A tryptophan in the last strand of the target, a 2'-5' RNA ligase family protein from Aestuariirhabdus haliotis, offered a broad aromatic surface to an 80-residue minibinder. All structures and binding effects described here were predicted by computation, and none was measured.

Target sequence: MTTTHADKPLRLFFSADLPPASDLLADWVASELAPRFPQAKWVPKQNYHITLYFLGTVGVEQTPALKERLKVIACPASIPVRADSFLWLPDQRRPGALTLSVYSMGQLEAIAEALGNPSPLRAHITIARRVRRIDHRVLADIEVPPFDFELFSLSLRQSLSTLHGVRYPSVLTRWL

Starting binder sequence: LDIDAAVNERLLDAMRRVARTAPPSERKRLYKKELRRELREIFGEDAASNARLLENLFHFGRQQVELEMAEEEDDDDDAQ

Co-folded model of the target and the binder:
């Protein structure tokens, strides 16, 4: 039986969303990093997020259960975080992405586990891709200012390729 | 408080109307005014009075509307 338009699978993930206060971090990246490494592909700030659990390709029929999971997991009223160091993913030798590591006193890790993520979370904000030409030694001399802020929402998001690049529209946002 | 895609689109539509009809100097105030009105209608006064929620929705909504306006201008320019 041929699938219809209504049966197309979705690429979904759970995220912790960045608040307006994180604009200082995005501004620093745009002013102090991106001009130094123009060969990298810098992530636009509207795409910044912290992935808690990447679900991959799932059927549309699974969406109600995923929404319910997001609504019911235990969460604090806000999640204080600090981003103050670079993290190369998957690693520095063969990097796919340059990120800022996110420290949350274990709170993001616990939420990711509650959402069902079977893997230990390496909480991060991806700021650039195509980063193999960035000299690790040059980057090591750049000190990341400590960016402290609080997170106030979690989302179930779709990953969509568009004519203007990738976009992550929200299927459901839970405001803490 | 949970905001699904349909509610989010309704909030964005209110902001899109402001973007089309208000001069830039009035947009911040009118975005917030219209968002507060929609929140009151959909979720009640507690949501409408939640300053943190309003600031976050304003921030993300303005970002999305401005992105859409920029993408529309690029598409029109490619016609020439």
């Amino acid at each position: 039986m041929t699938t219809t338009h209504a049966d197309k699978p979705l690429r979904l993930f759970f995220s912790a969303d960045l608040p307006p206060a994180s604009d200082l971090l995005a501004d620093w990246v745009a002013s102090e990093l991106a001009p130094r490494f123009p060969q990298a592909k810098w992530v636009p700030k509207q795409n910044y997020h912290i992935t808690l659990y990447f679900l991959g390709t799932v059927g549309v029929e699974q969406t109600p259960a995923l929404k319910e999971r997001l609504k019911v997991i235990a969460c604090p009223a806000s999640i204080p975080v600090r981003a103050d160091s670079f993290l190369w993913l998957p690693d520095q030798r063969r990097p796919g992405a340059l990120t800022l590591s996110v420290y949350s006193m274990g709170q993001l890790e616990a939420i990711a586990e509650a959402l069902g993520n079977p893997s230990p979370l390496r909480a991060h904000i991806t700021i650039a891709r195509r980063v193999r030409r960035i000299d690790h030694r040059v980057l090591a001399d750049i000190e990341v200012p400590p960016f402290d802020f609080e997170l106030f929402s979690l989302s179930l998001r779709q990953s969509l390729s568009t004519l203007h690049g990738v976009r992550y529209p929200s299927v459901l946002t839970r405001w803490l | 408080l949970d905001i699904d895609a349909a509610v989010n689109e309704r909030l964005l539509d209110a902001m899109r109307r402001v973007a089309r009809t208000a001069p830039p100097s009035e947009r911040k105030r009118l975005y917030k005014k219209e968002l507060r009105r929609e929140l009151r209608e959909i979720f009640g006064e507690d949501a409408a009075s939640n300053a943190r929620l309003l600031e976050n929705l304003f921030h993300f909504g303005r970002q999305q509307v401005e992105l859409e306006m920029a993408e529309e201008e690029d598409d029109d320019d490619d016609a020439q």

In the starting model, the binder's N-terminal strand paired with that target strand, Leu1, Ile3 and Ala5 making backbone hydrogen bonds to the target's Trp175, Thr173 and Val171, respectively. The binder's fourth helix crossed Trp175 and ran past the target's Pro20 and Gln46 to a loop bearing His164 and Arg167. Each round tested a mutation of the parent sequence, the best binder found up to that point.

The first round made L67V in the fourth helix, where leucine lay against the target's Gln46 and Arg167. The predicted stability of the complex was essentially unchanged, and the parent was kept. Valine still reached Gln46 but not Arg167, and the binder shifted its position, suggesting that a shorter aliphatic side chain could be accommodated.

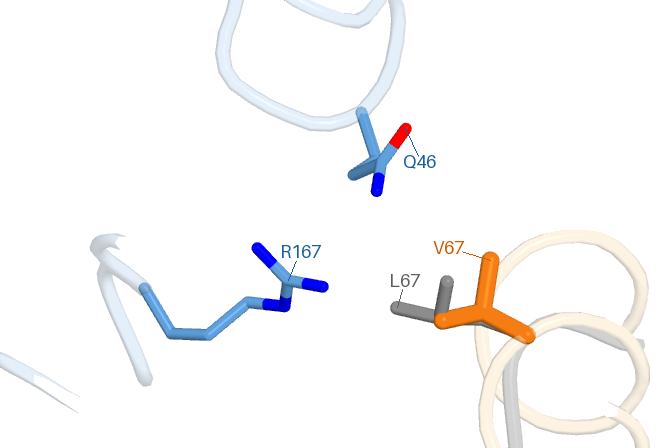
L67V is shown beside the target's Gln46 and Arg167, with the old side chain in gray, the new one in orange and target residues in blue. Only one of the repeated predictions is pictured each time, with dashes for its possible hydrogen bonds; a bond that most other predictions lack is treated as absent in the text.

H59W replaced a histidine in the same helix that rested on the target's Pro20. This was predicted to destabilize the complex and was discarded. Tryptophan spread over the target's Leu18, Pro19, Pro20 and Asp23 and hydrogen-bonded to Asp23, but the binder's Gln63 left the target's Gln46. The larger ring may have gained its contacts at the expense of the fit one turn along.

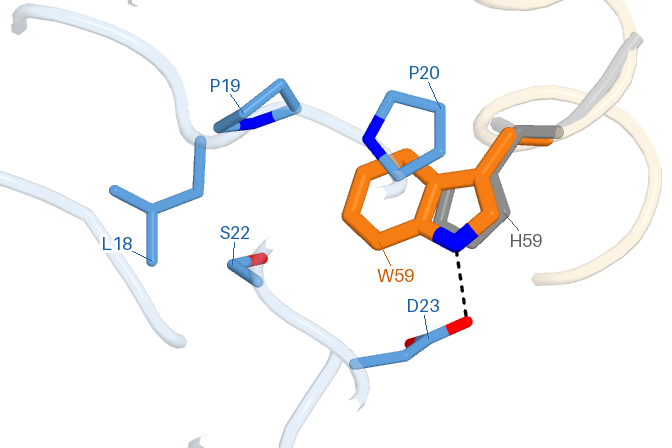
H59W is shown with target residues Leu18, Pro19, Pro20, Ser22 and Asp23.

Q63Y changed that helical glutamine, which packed against the target's Gln46. The prediction was a strongly destabilized complex, so glutamine stayed. Tyrosine touched the target's Lys45 instead of Gln46, and its rigid ring probably suited this polar surface less well than a flexible amide.

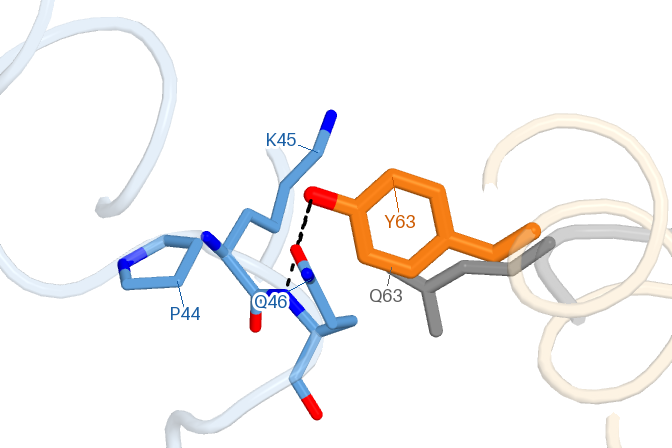
Q63Y appears with the target's Pro44, Lys45 and Gln46.

In the binder's strand, D4E lengthened an aspartate that only grazed the target's Val171 and Leu172. It was predicted to destabilize the complex greatly and was rejected. Yet glutamate formed salt bridges with the target's Lys67 and Lys71 and packed on Lys67 and Leu172, while the binder's Ala5 gained packing on Val171. These seemingly favorable contacts did not explain the result.

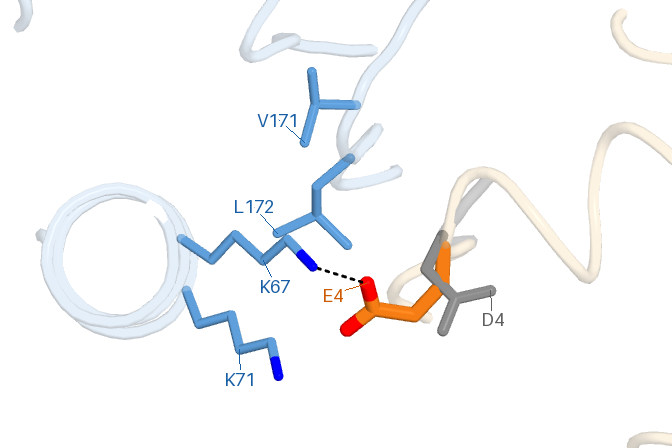
D4E is drawn with the target's Lys67, Lys71, Val171 and Leu172.

D2E made the same substitution at a strand position where aspartate touched the target's Lys71. The mutation was predicted to stabilize the complex, and it entered the parent sequence. Glutamate kept Lys71 and also reached the target's Leu172 and Arg174, its extra methylene plausibly improving the packing of an acidic side chain between basic neighbors. Elsewhere, the binder's Leu57 and Phe60 withdrew from the target's Trp175, and Phe60 settled on Pro20.

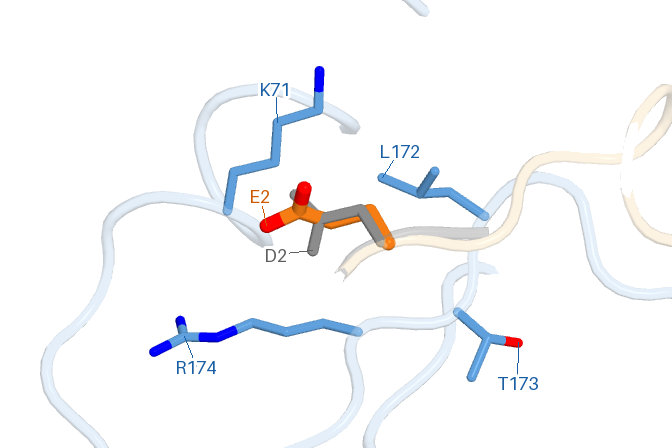
D2E is shown with the target's Lys71, Leu172, Thr173 and Arg174.

Near the end of the fourth helix, D75E altered an aspartate in marginal contact with the target's His164. Predicted stability stayed about level, and the D2E parent remained. Glutamate both packed on His164 and hydrogen-bonded to it, but such an interaction at the edge of an interface may have been worth little in competition with water.

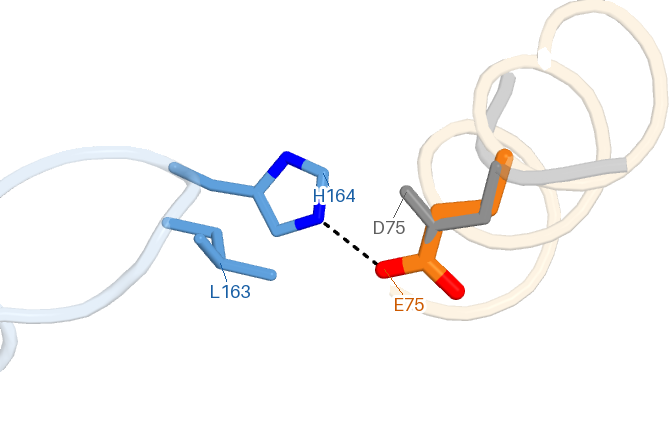
D75E appears with the target's Leu163 and His164.

N56H replaced an asparagine in the fourth helix that touched the target's Pro20 and Trp175. A more stable complex was predicted, and the parent sequence now carried both D2E and N56H. Histidine kept only the Trp175 contact. Its flat imidazole may have fitted the indole better than the amide had, which would make the quality of the packing more important than its extent.

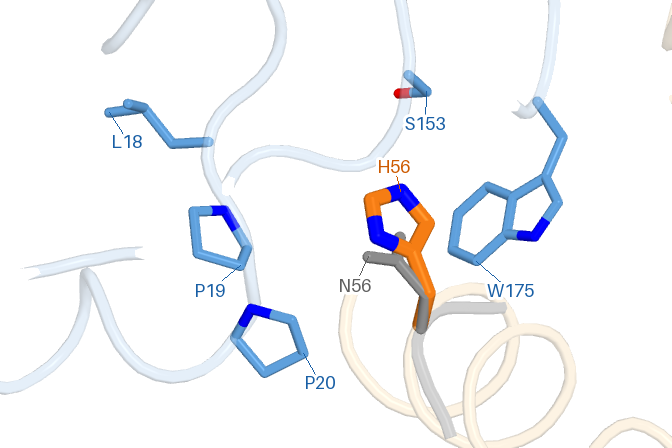
N56H is drawn with target residues Leu18, Pro19, Pro20, Ser153 and Trp175.

One turn along, F60S removed the ring that covered the target's Leu18, Pro19 and Pro20. The change was predicted to destabilize the complex and was not retained. Serine made no persistent contact with the target. Although the binder's His56 now met both prolines, this apparently could not replace a large hydrophobic side chain on a nonpolar patch.

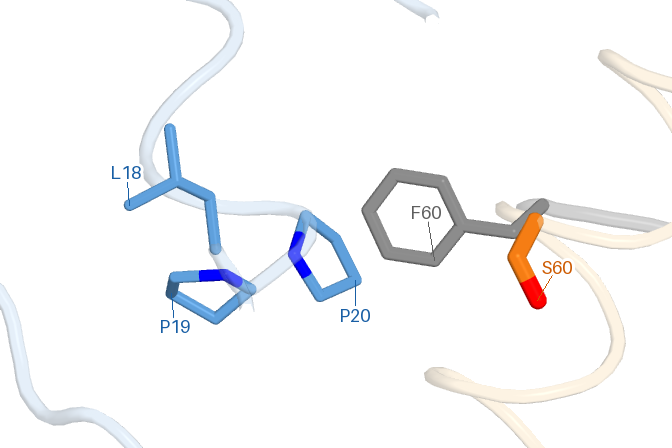
F60S is shown with the target's Leu18, Pro19 and Pro20.

L67A shortened the helical leucine, which in the current parent touched the target's Gln46. Destabilization was predicted, and leucine was kept. Alanine had no lasting target contact, and the binder's Asp75 lost a hydrogen bond to the target's His164 that had appeared in this parent. Since valine had been tolerated earlier, the position seemed to need enough bulk to reach Gln46.

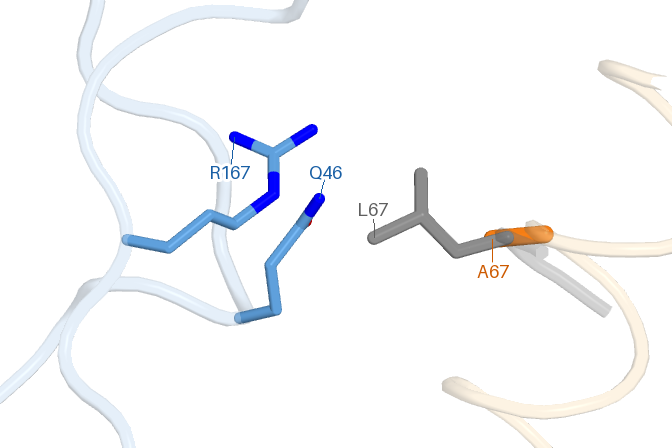
L67A appears with the target's Gln46 and Arg167.

E71K reversed the charge of a helical glutamate that packed on the target's His164 and formed a salt bridge with Arg167. It was predicted to destabilize the complex, leaving the parent in place. Lysine still touched His164 but brought a positive charge close to Arg167, and the binder's Asp75 lost its hydrogen bond to His164. Exchanging attraction for repulsion was the likely cause.

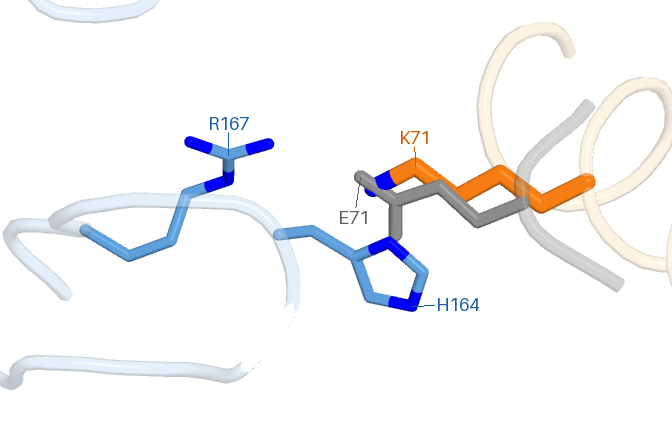
E71K is drawn with the target's His164 and Arg167.

Q63F returned to the helical glutamine, by now lying against the target's Lys45 as well as Gln46. The complex was predicted to be destabilized, and the mutation was dropped. Phenylalanine preserved both contacts, so lost packing was not the evident cause. Taken with tyrosine, it suggested that these polar residues preferred a polar, flexible partner to an aromatic ring.

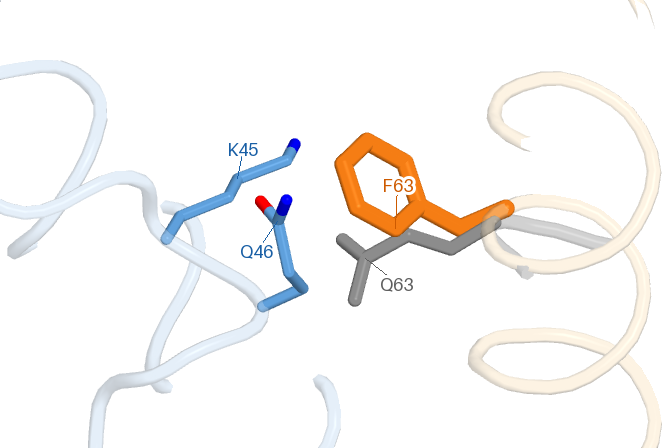
Q63F is shown with the target's Lys45 and Gln46.

I3V trimmed a strand residue whose backbone was hydrogen-bonded to the target's Thr173. This mutation was predicted to destabilize the complex and was set aside. Valine kept the backbone bond, but the binder's Arg52 lost the packing on the target's Trp175 that it had in the parent. The extra carbon of isoleucine may have helped organize the binder around the tryptophan.

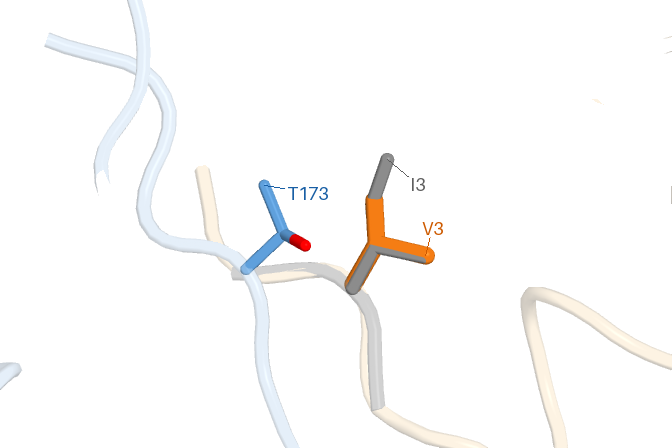
I3V appears with the target's Thr173.

At the start of the strand, L1A replaced a leucine that both packed on the target's Trp175 and hydrogen-bonded to its backbone. A large destabilization was predicted, and the parent stood. Alanine retained the hydrogen bond but lost the packing, and the binder's Glu2 parted from the target's Leu172 and Arg174. The leucine side chain probably anchored this end of the strand in a way that backbone pairing alone could not.

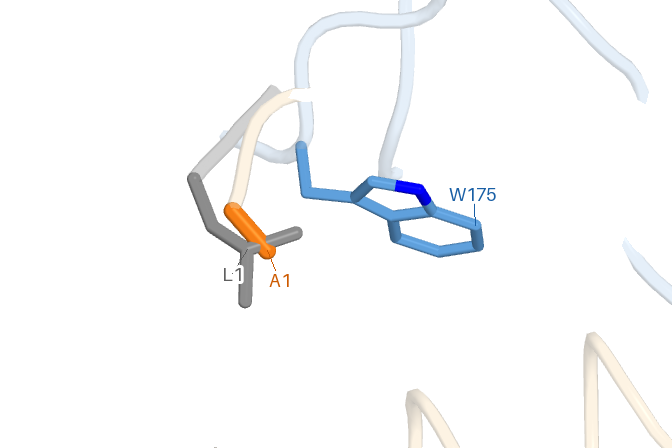
L1A is drawn with the target's Trp175.

R52V substituted a helical arginine that lay on the target's Phe152 and Trp175. It was predicted to leave stability much as it was, and it was not carried forward. Valine touched both rings, implying that nonpolar contact mattered here more than charge. The binder's His56 also gained the target's Pro19, Pro20 and Phe152, while its Glu2 lost the target's Arg174, changes that may have offset each other.

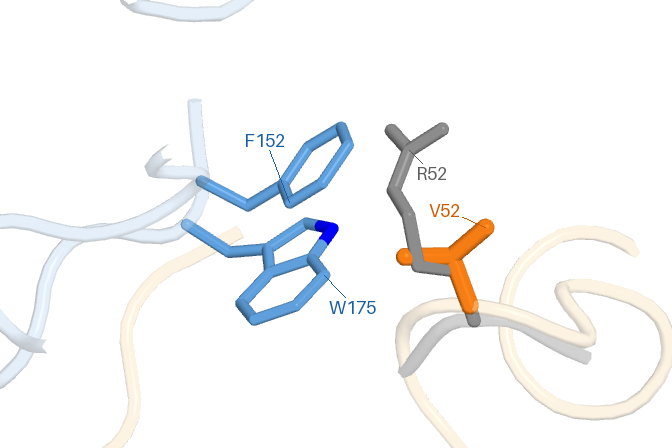
R52V is shown with the target's Phe152 and Trp175.

L53A reduced the adjacent leucine, another partner of the target's Trp175. It was predicted to destabilize the complex and was not adopted. Alanine still touched the tryptophan, but the binder's Arg52 no longer did, and its Glu2 lost the target's Leu172. The binder's Gln63 traded packing on the target's Lys45 for a hydrogen bond to Asp23. The smaller side chain probably loosened the cluster around Trp175.

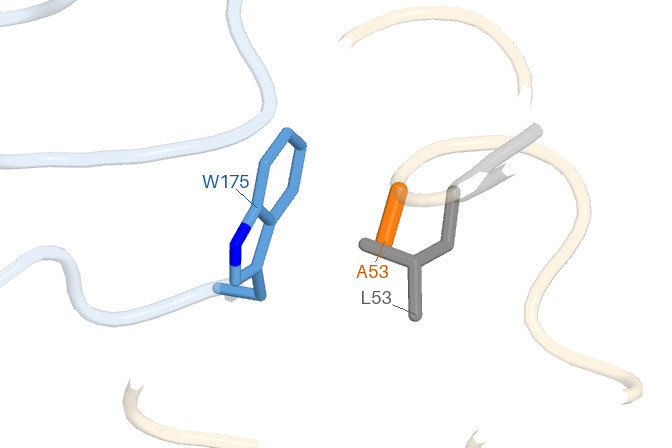
L53A appears with the target's Trp175.

L67Y placed an aromatic ring where the helical leucine met the target's Gln46. The prediction was for a destabilized complex, and the parent was retained. Tyrosine left Gln46 and hydrogen-bonded to the target's Arg167, while the binder's Glu71 lost its salt bridge to that arginine. The binder's Asp75 also lost its bond to His164, and its Glu2 no longer touched Arg174. Tyrosine seemed to have displaced a better partner for Arg167.

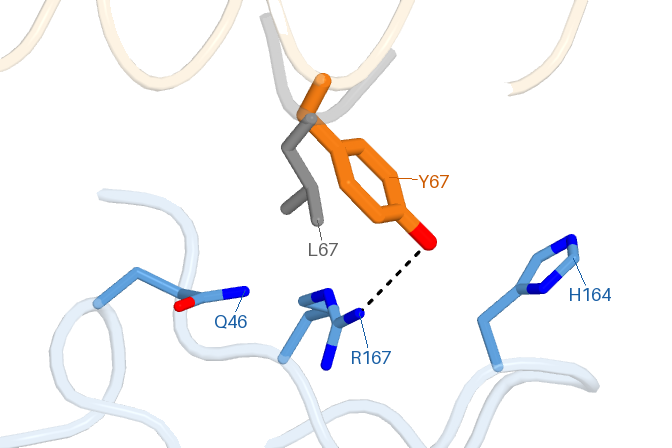
L67Y is drawn with the target's Gln46, His164 and Arg167.

The best design overall combined D2E and N56H. It was predicted to form a far more stable complex than the starting binder, and its interface was modelled with confidence.

Final binder sequence: LEIDAAVNERLLDAMRRVARTAPPSERKRLYKKELRRELREIFGEDAASNARLLEHLFHFGRQQVELEMAEEEDDDDDAQ

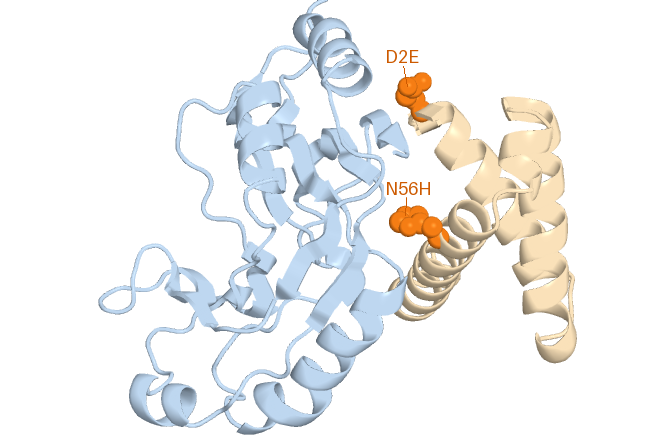
The final complex is shown with the target in pale blue, the binder in pale orange and the D2E and N56H side chains as orange spheres.

The predictions favored a binder that paired through positions 1, 3 and 5 with the target's last strand and surrounded its Trp175 with well-fitted side chains: leucine at 1 and 53 and histidine at 56, apparently supported by isoleucine at 3. Position 52 accepted arginine or valine. Glutamate was preferred to aspartate at position 2, beside the target's Lys71 and Arg174, although the reverse held at position 4.

Along the helix, the predictions favored phenylalanine at 60 over the target's Leu18, Pro19 and Pro20, histidine at 59, glutamine at 63 and a medium-sized aliphatic residue at 67 against the target's Gln46. Position 71 was best left acidic, facing the target's Arg167, and either acidic residue served at 75. They disfavored shrinking the hydrophobic residues at 1, 3, 53 and 60, cutting 67 back to alanine, putting a positive charge at 71, and introducing large aromatic rings at 59, 63 or 67, even where those rings made new contacts.